Target, a thioredoxin domain-containing protein from the Parcubacteria group: MTIMKIIKFTALWCADCIVMRKTWVEISETFPQLEIEEYDFDEHEDVLKNYDVKKVPLTIFLDAEGNEVLRLEGMQNKKDLMEIIEQNLK

Starting nanobody, numbered sequentially along its chain: QVQLVESGGGLVQAGGSLRLSCAASGATSNLLHMTWFRQAPGKEREFVAAVVWSTGETTYLPSVKGRFTISRDNAKNTVYLQMSSLKPEDTAVYYCGGLTYDDDYGGLFQRYWGQGTQVTVSS

In silico complex, binder last:
Amino acid sequence: MTIMKIIKFTALWCADCIVMRKTWVEISETFPQLEIEEYDFDEHEDVLKNYDVKKVPLTIFLDAEGNEVLRLEGMQNKKDLMEIIEQNLK
Amino acid sequence: QVQLVESGGGLVQAGGSLRLSCAASGATSNLLHMTWFRQAPGKEREFVAAVVWSTGETTYLPSVKGRFTISRDNAKNTVYLQMSSLKPEDTAVYYCGGLTYDDDYGGLFQRYWGQGTQVTVSS
């Protein structure tokens, strides 16, 4: 399994999303080869529908062909998230 | 908003050198890193190099490590890609990428791309 892109969904009212901000900054700097796209849950109805987004935080991993290969719902700890990314980047 | 403009591409013979530049303008205060990607015809986009804006730490695609050097000029909000020992397989459109993050409330990652600059390495 090879991850090329992450799509994140967050919201301003989402406390768990806010708590994870520093972790995502660290991820972005540790793995700059990883593309990260982020969408505000309240502003992107078409993207939300396309990915069947029900709750935030949501992290979706895509392969090089744009296929969803993993979906993480809710808050994730830094160690687990870093391991998933590290093991699956090319 | 951030705008990225690449320059420095061209035609070069194998073994030659070329220096690419990417100038960032606009709301650049929130840059986390700047990157180079490349895409050859019929292939997927490929990461080449990155520099973390706050620390200067660099990351390279293994096949270009030792041949390519990414550097930055913070005063000009510009990154450079010095390419040496060029090979025909380095032929591609090279894209500058930037990632920003505003860490106050309402902050989101924003991804920006330049329009690309063609590098062609002849054998």
């Amino acid at each position: 399994m090879t991850i090329m892109k992450i799509i994140k969904f967050t919201a301003l009212w989402c406390a768990d999303c806010i708590v994870m901000r520093k972790t995502w900054v660290e991820i972005s700097e540790t793995f700059p080869q990883l593309e990260i796209e982020e969408y505000d849950f309240d502003e992107h109805e078409d993207v939300l529908k396309n990915y069947d987004v029900k709750k935030v935080p949501l992290t979706i991993f895509l392969d090089a062909e744009g296929n969803e290969v993993l979906r993480l719902e809710g808050m994730q700890n830094k160690k687990d998230l870093m391991e998933i990314i590290e093991q699956n980047l090319k | 908003q951030v705008q990225l403009v690449e320059s420095g591409g061209g035609l070069v013979q194998a073994g030659g050198s070329l220096r690419l530049s990417c100038a960032a303008s606009g709301a650049t205060s929130n840059l986390l890193h700047m990157t180079w990607f490349r895409q050859a015809p019929g292939k997927e986009r490929e990461f080449v190099a990155a520099v973390v804006w706050s620390t200067g730490e660099t990351t390279y695609l293994p096949s270009v490590k030792g041949r390519f050097t990414i550097s930055r000029d913070n005063a000009k909000n510009t990154v450079y890609l010095q390419m040496s020992s060029l090979k025909p397989e380095d032929t591609a459109v090279y894209y500058c990428g930037g990632l920003t993050y505003d860490d106050d409330y309402g902050g989101l990652f924003q991804r920006y791309w330049g329009q690309g600059t063609q590098v062609t390495v002849s054998s």

The site spanned a target helix, including R21, V25, S28 and E29, the following loop at P32 and Q33, and a strand running through E35, I36 and E38. The nanobody covered the helix and strand with CDR3 residues Y101, L108 and F109, and met the helix end and loop with H33, F47, A50 and V52. None of these binders was made or tested, and all structures and binding effects are predictions.

The first variant, L32Y/Y101T, ranked far lower than the start. Binder L32 in CDR1 had only grazed the target helix, while Y101 had rested against target R21 and V25. Tyrosine may have crowded the helix, or threonine may have been too short to cover it, but the variant could not be placed reliably enough to tell.

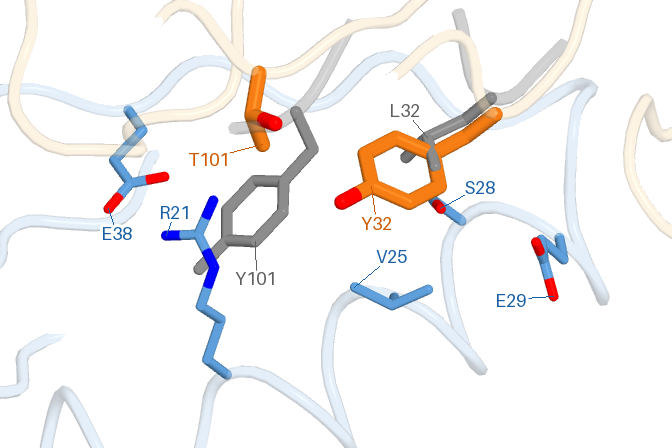
L32Y/Y101T near target R21, V25, S28 and E29, with old side chains in gray, new ones in orange and target residues in blue. Dashes in these pictures mark polar contacts in a single prediction; the description keeps to bonds found in a majority of the models.

E57S/R111Q was predicted to bind better and became the working design. Binder position 57 in CDR2 made no lasting contact with either side chain, and position 111 in CDR3 only skimmed target E35 and I36. Elsewhere, binder F109 gained contact with target V25, and W113 with target E35. CDR3 may have settled more closely, but the mutated residues' own contacts did not explain the gain.

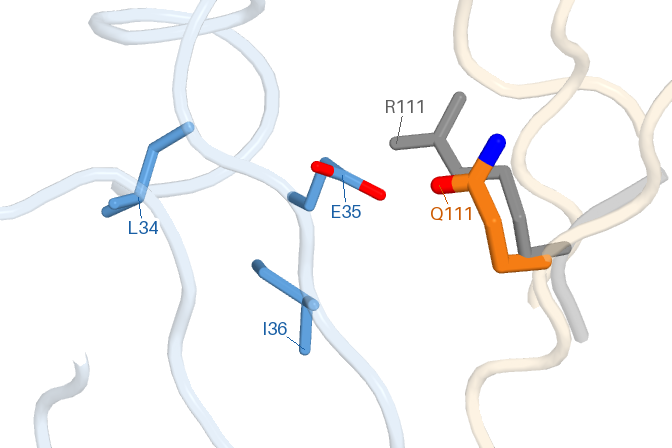
R111Q beside target L34, E35 and I36.

With L99E/G107P, both in CDR3, predicted affinity decreased sharply. Glutamate kept leucine's contact with target I36 and added hydrogen bonds to target S28 and the I36 backbone, while proline pressed against target R21. However, binder G106 lost its backbone hydrogen bond to R21, and H33 lost its bond to the S28 backbone, though it gained another to that serine. Burying a charge or stiffening the loop may have cost more than the new bonds returned.

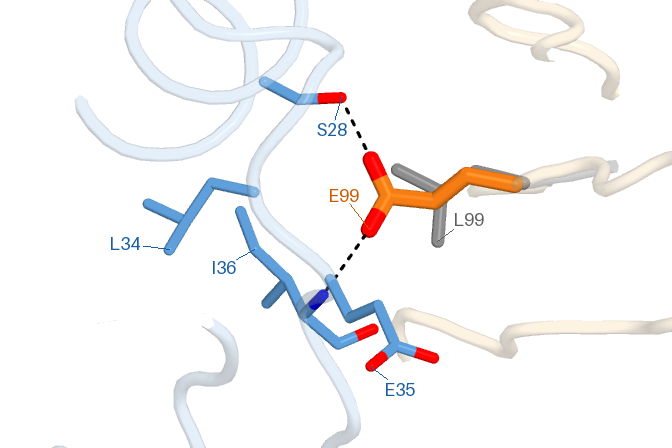
L99E among target S28, L34, E35 and I36.

S54G/Y105N left the ranking about the same. Binder S54 in CDR2 had brushed target E29, and Y105 in CDR3 had brushed target L12. Both light contacts disappeared, which suggested that neither contributed much.

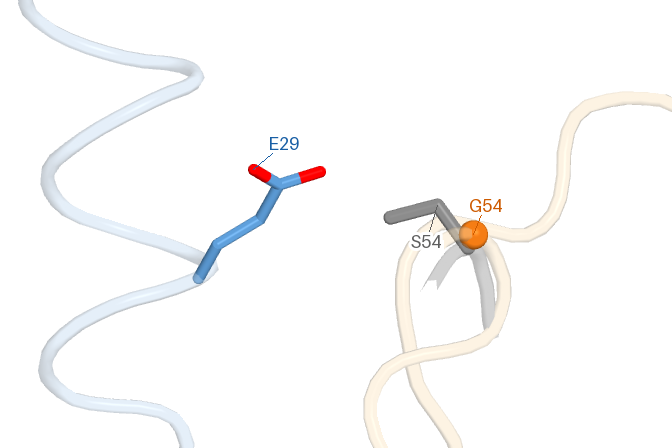
S54G near target E29.

V52R/Y105M was predicted to bind worse. In CDR2, valine had leaned on target E29. Arginine kept that contact, reached target P32 and hydrogen-bonded to the backbone of target E29 and T30, but binder H33 lost its bond to the target S28 backbone. Since M105 was as peripheral as the tyrosine, the likelier cause was a long, charged side chain unsettling the fit at the helix end.

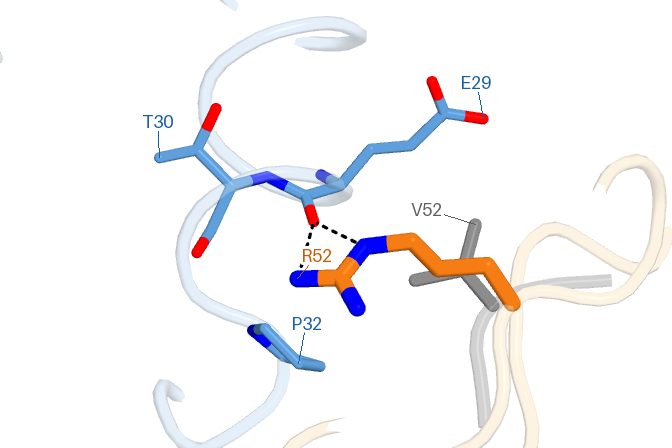
V52R beside target E29, T30 and P32.

H33Y/G107Y was predicted to be harmless, with no clear gain. Binder Y33 in CDR1 gave up histidine's hydrogen bond and lay against target S28, E29 and P32. Y107 reached target L12 and R21, while binder G106 lost its bond to R21. Broader packing seemed to offset the lost hydrogen bonds.

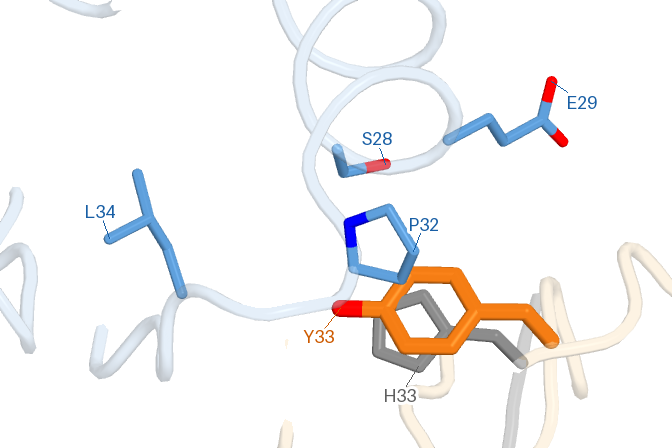
H33Y against target S28, E29, P32 and L34.

Y101M/Y105F also ranked level with the working design. Binder M101 covered target V25, as tyrosine had, and touched R21 too, while F105 remained at the fringe of target L12. A flexible hydrophobic chain could apparently replace the ring on this helix face.

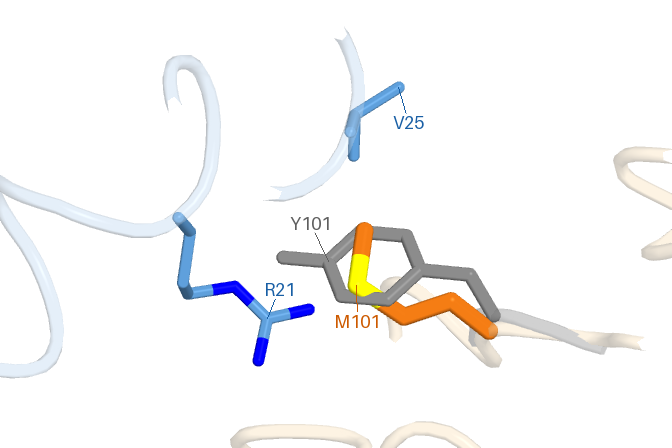
Y101M over target R21 and V25.

A50K/G107Y ranked far worse, and the model found no dependable binding arrangement. Binder A50 in CDR2 had sat against target P32. Because G107Y had been tolerated alongside H33Y, suspicion fell on the lysine, which probably put too much bulk and charge where a methyl group had fitted.

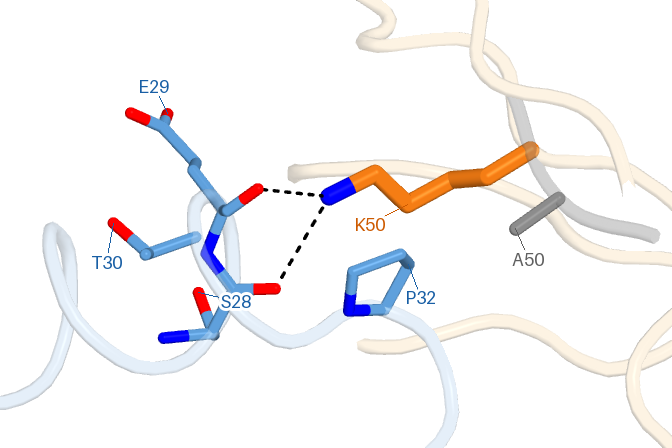
A50K near target S28, E29, T30 and P32.

Predicted affinity was essentially unchanged by T59M/Y101Q. In CDR2, methionine turned a glancing contact with target P32 into packing against target P32 and Q33. Binder Q101 only skirted the helix, and F109 lost contact with target V25. A gain at the loop may have balanced a loss at the helix.

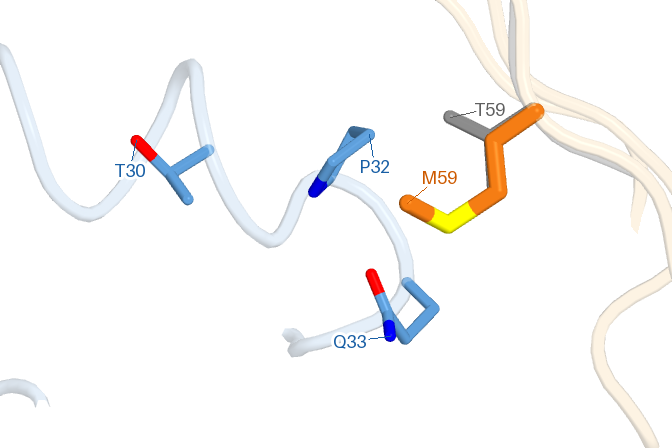
T59M beside target T30, P32 and Q33.

D103E/L108F, both in CDR3, was predicted to be helpful and was carried forward as the working design. Binder L108 had met only target E38, whereas phenylalanine spread across target T10, L12, E38 and D40. Position 103 stayed clear of the target. The ring was therefore the likelier contributor, its flat face suiting the methyl and methylene groups of this partly polar patch.

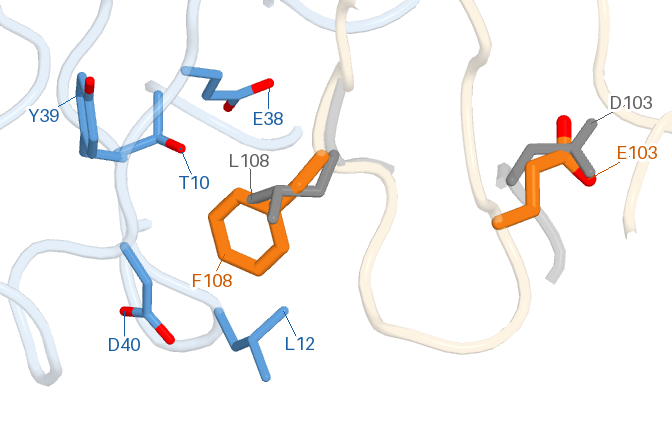
L108F/D103E with target T10, L12, E38, Y39 and D40.

Y101D/G106E ranked far lower than this new working design. Binder Y101 had covered target R21 and V25, and the G106 backbone had hydrogen-bonded to R21. No trustworthy complex emerged, despite the chance to pair an acid with that arginine. Aspartate may have suited the nonpolar V25 poorly, or the loop may have needed glycine's flexibility.

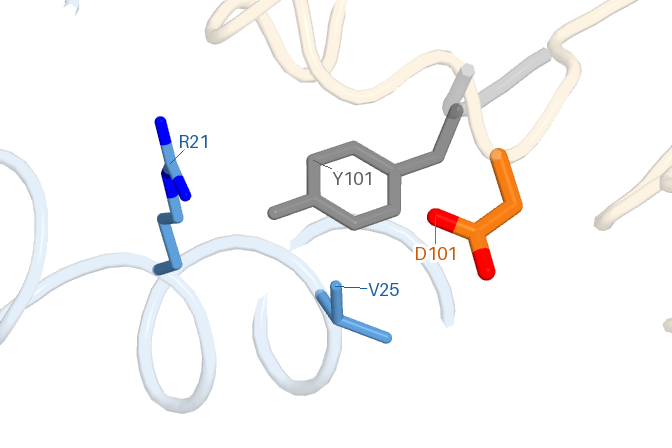
Y101D near target R21 and V25, with the variant laid onto the earlier design's pose.

Predicted affinity decreased with H33R/F108L. Binder R33 kept the hydrogen bond to the target S28 backbone and added others to the backbone of target F31, P32 and L34. Meanwhile, the restored leucine retreated to target E38 alone, leaving T10, L12 and D40 uncovered.

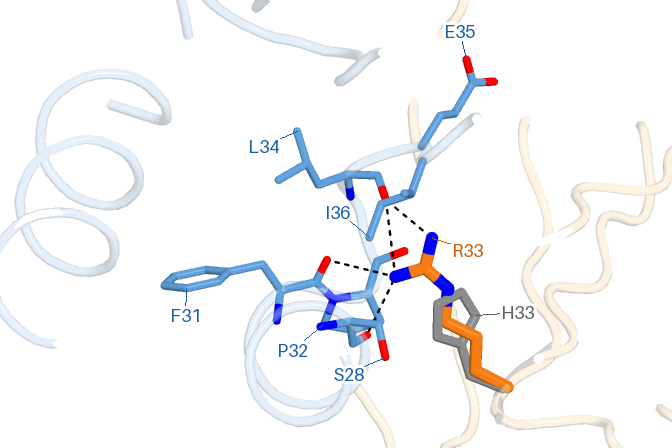
H33R among target S28, F31, P32, L34, E35 and I36.

H33R/Y105G ranked about the same as the working design. Binder R33 made the same backbone bonds, and position 105 had no stable contact before or after. With F108 retained, the arginine appeared neutral, pointing to the missing ring as the cause of the previous loss.

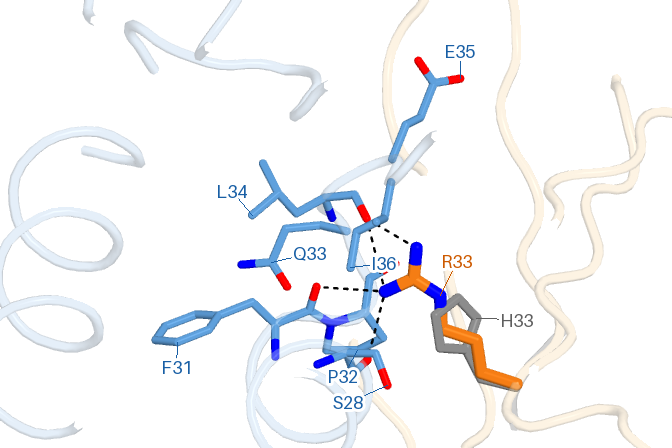
H33R with target S28 and the stretch from F31 to I36.

D104S/Y105G was predicted to be harmless but no help. Neither CDR3 position engaged the target before or after, consistent with this part of the loop facing solvent.

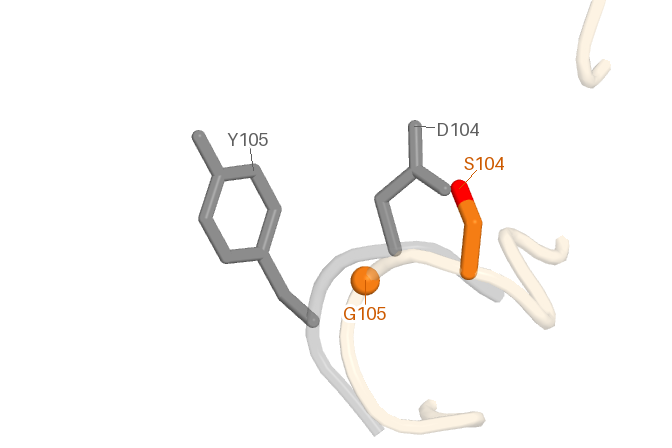
Y105G/D104S, with no target residue close enough to be drawn.

L32F/F109M was predicted to bind far worse. Binder F109 had bridged helix and strands, contacting target K8, W24, V25, I36 and E38. Methionine kept the backbone hydrogen bond to E38 but packed against only W24 and I36, while binder F32 moved up against target V25 and S28. An underfilled pocket was a plausible cause, although both variants with an aromatic at binder position 32 fared badly, so that mutation could have shared the blame.

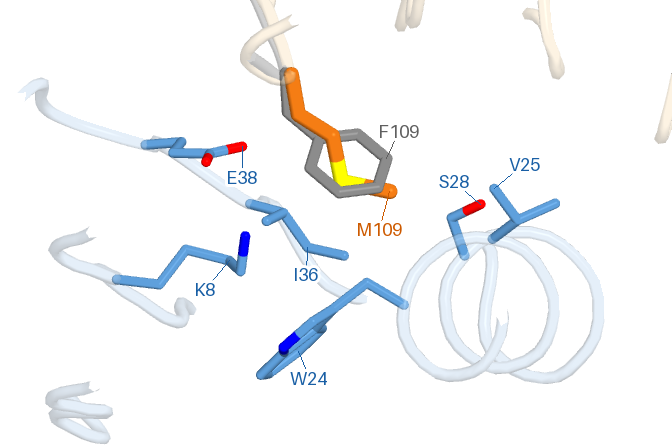
F109M among target K8, W24, V25, S28, I36 and E38.

S54N/F108Q ranked lower. Binder S54 had hydrogen-bonded to target E29 in this working design, and asparagine barely reached it. Q108, like leucine, contacted only target E38. Since glycine had earlier been tolerated at position 54, losing the ring probably mattered more.

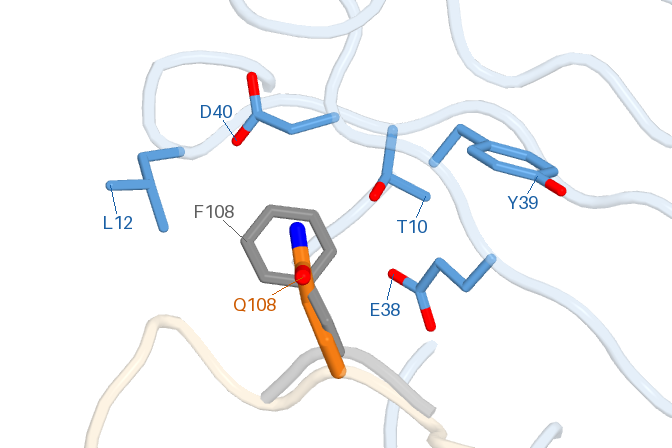
F108Q beside target T10, L12, E38, Y39 and D40.

The best design carried E57S/D103E/L108F/R111Q and ranked far higher than the start, with moderate confidence in its predicted interface: QVQLVESGGGLVQAGGSLRLSCAASGATSNLLHMTWFRQAPGKEREFVAAVVWSTGSTTYLPSVKGRFTISRDNAKNTVYLQMSSLKPEDTAVYYCGGLTYDEDYGGFFQQYWGQGTQVTVSS

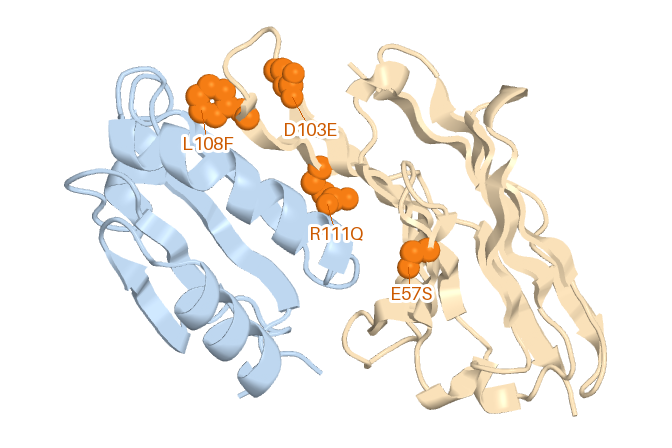
The final complex, with the target in pale blue, the binder in pale orange and side chains that differ from the start as orange spheres.

Overall, the predictions favored adjacent aromatic rings in CDR3: F109 between target W24, V25 and I36, with its backbone bonded to E38, and F108 across target T10, L12, E38 and D40. Tyrosine or methionine at binder position 101 covered target R21 and V25, and glutamine was tolerated in one pairing. At the helix end, the favored arrangement kept binder A50 and V52 small, with histidine, tyrosine or arginine at position 33. Binder framework residues R45 and W113 met target E35, R45 through a salt bridge, but neither was varied. Binder positions 104 and 105 appeared permissive.

The predictions argued against smaller side chains at binder 108 and 109, long basic ones at 50 and 52, and aromatics at 32. Variants with acids at 99, 101 or 106, threonine at 101 or proline at 107 also ranked poorly, though every mutation came paired with another. Extra hydrogen bonds did not by themselves bring higher predicted affinity, and broad aromatic packing was the better-supported route.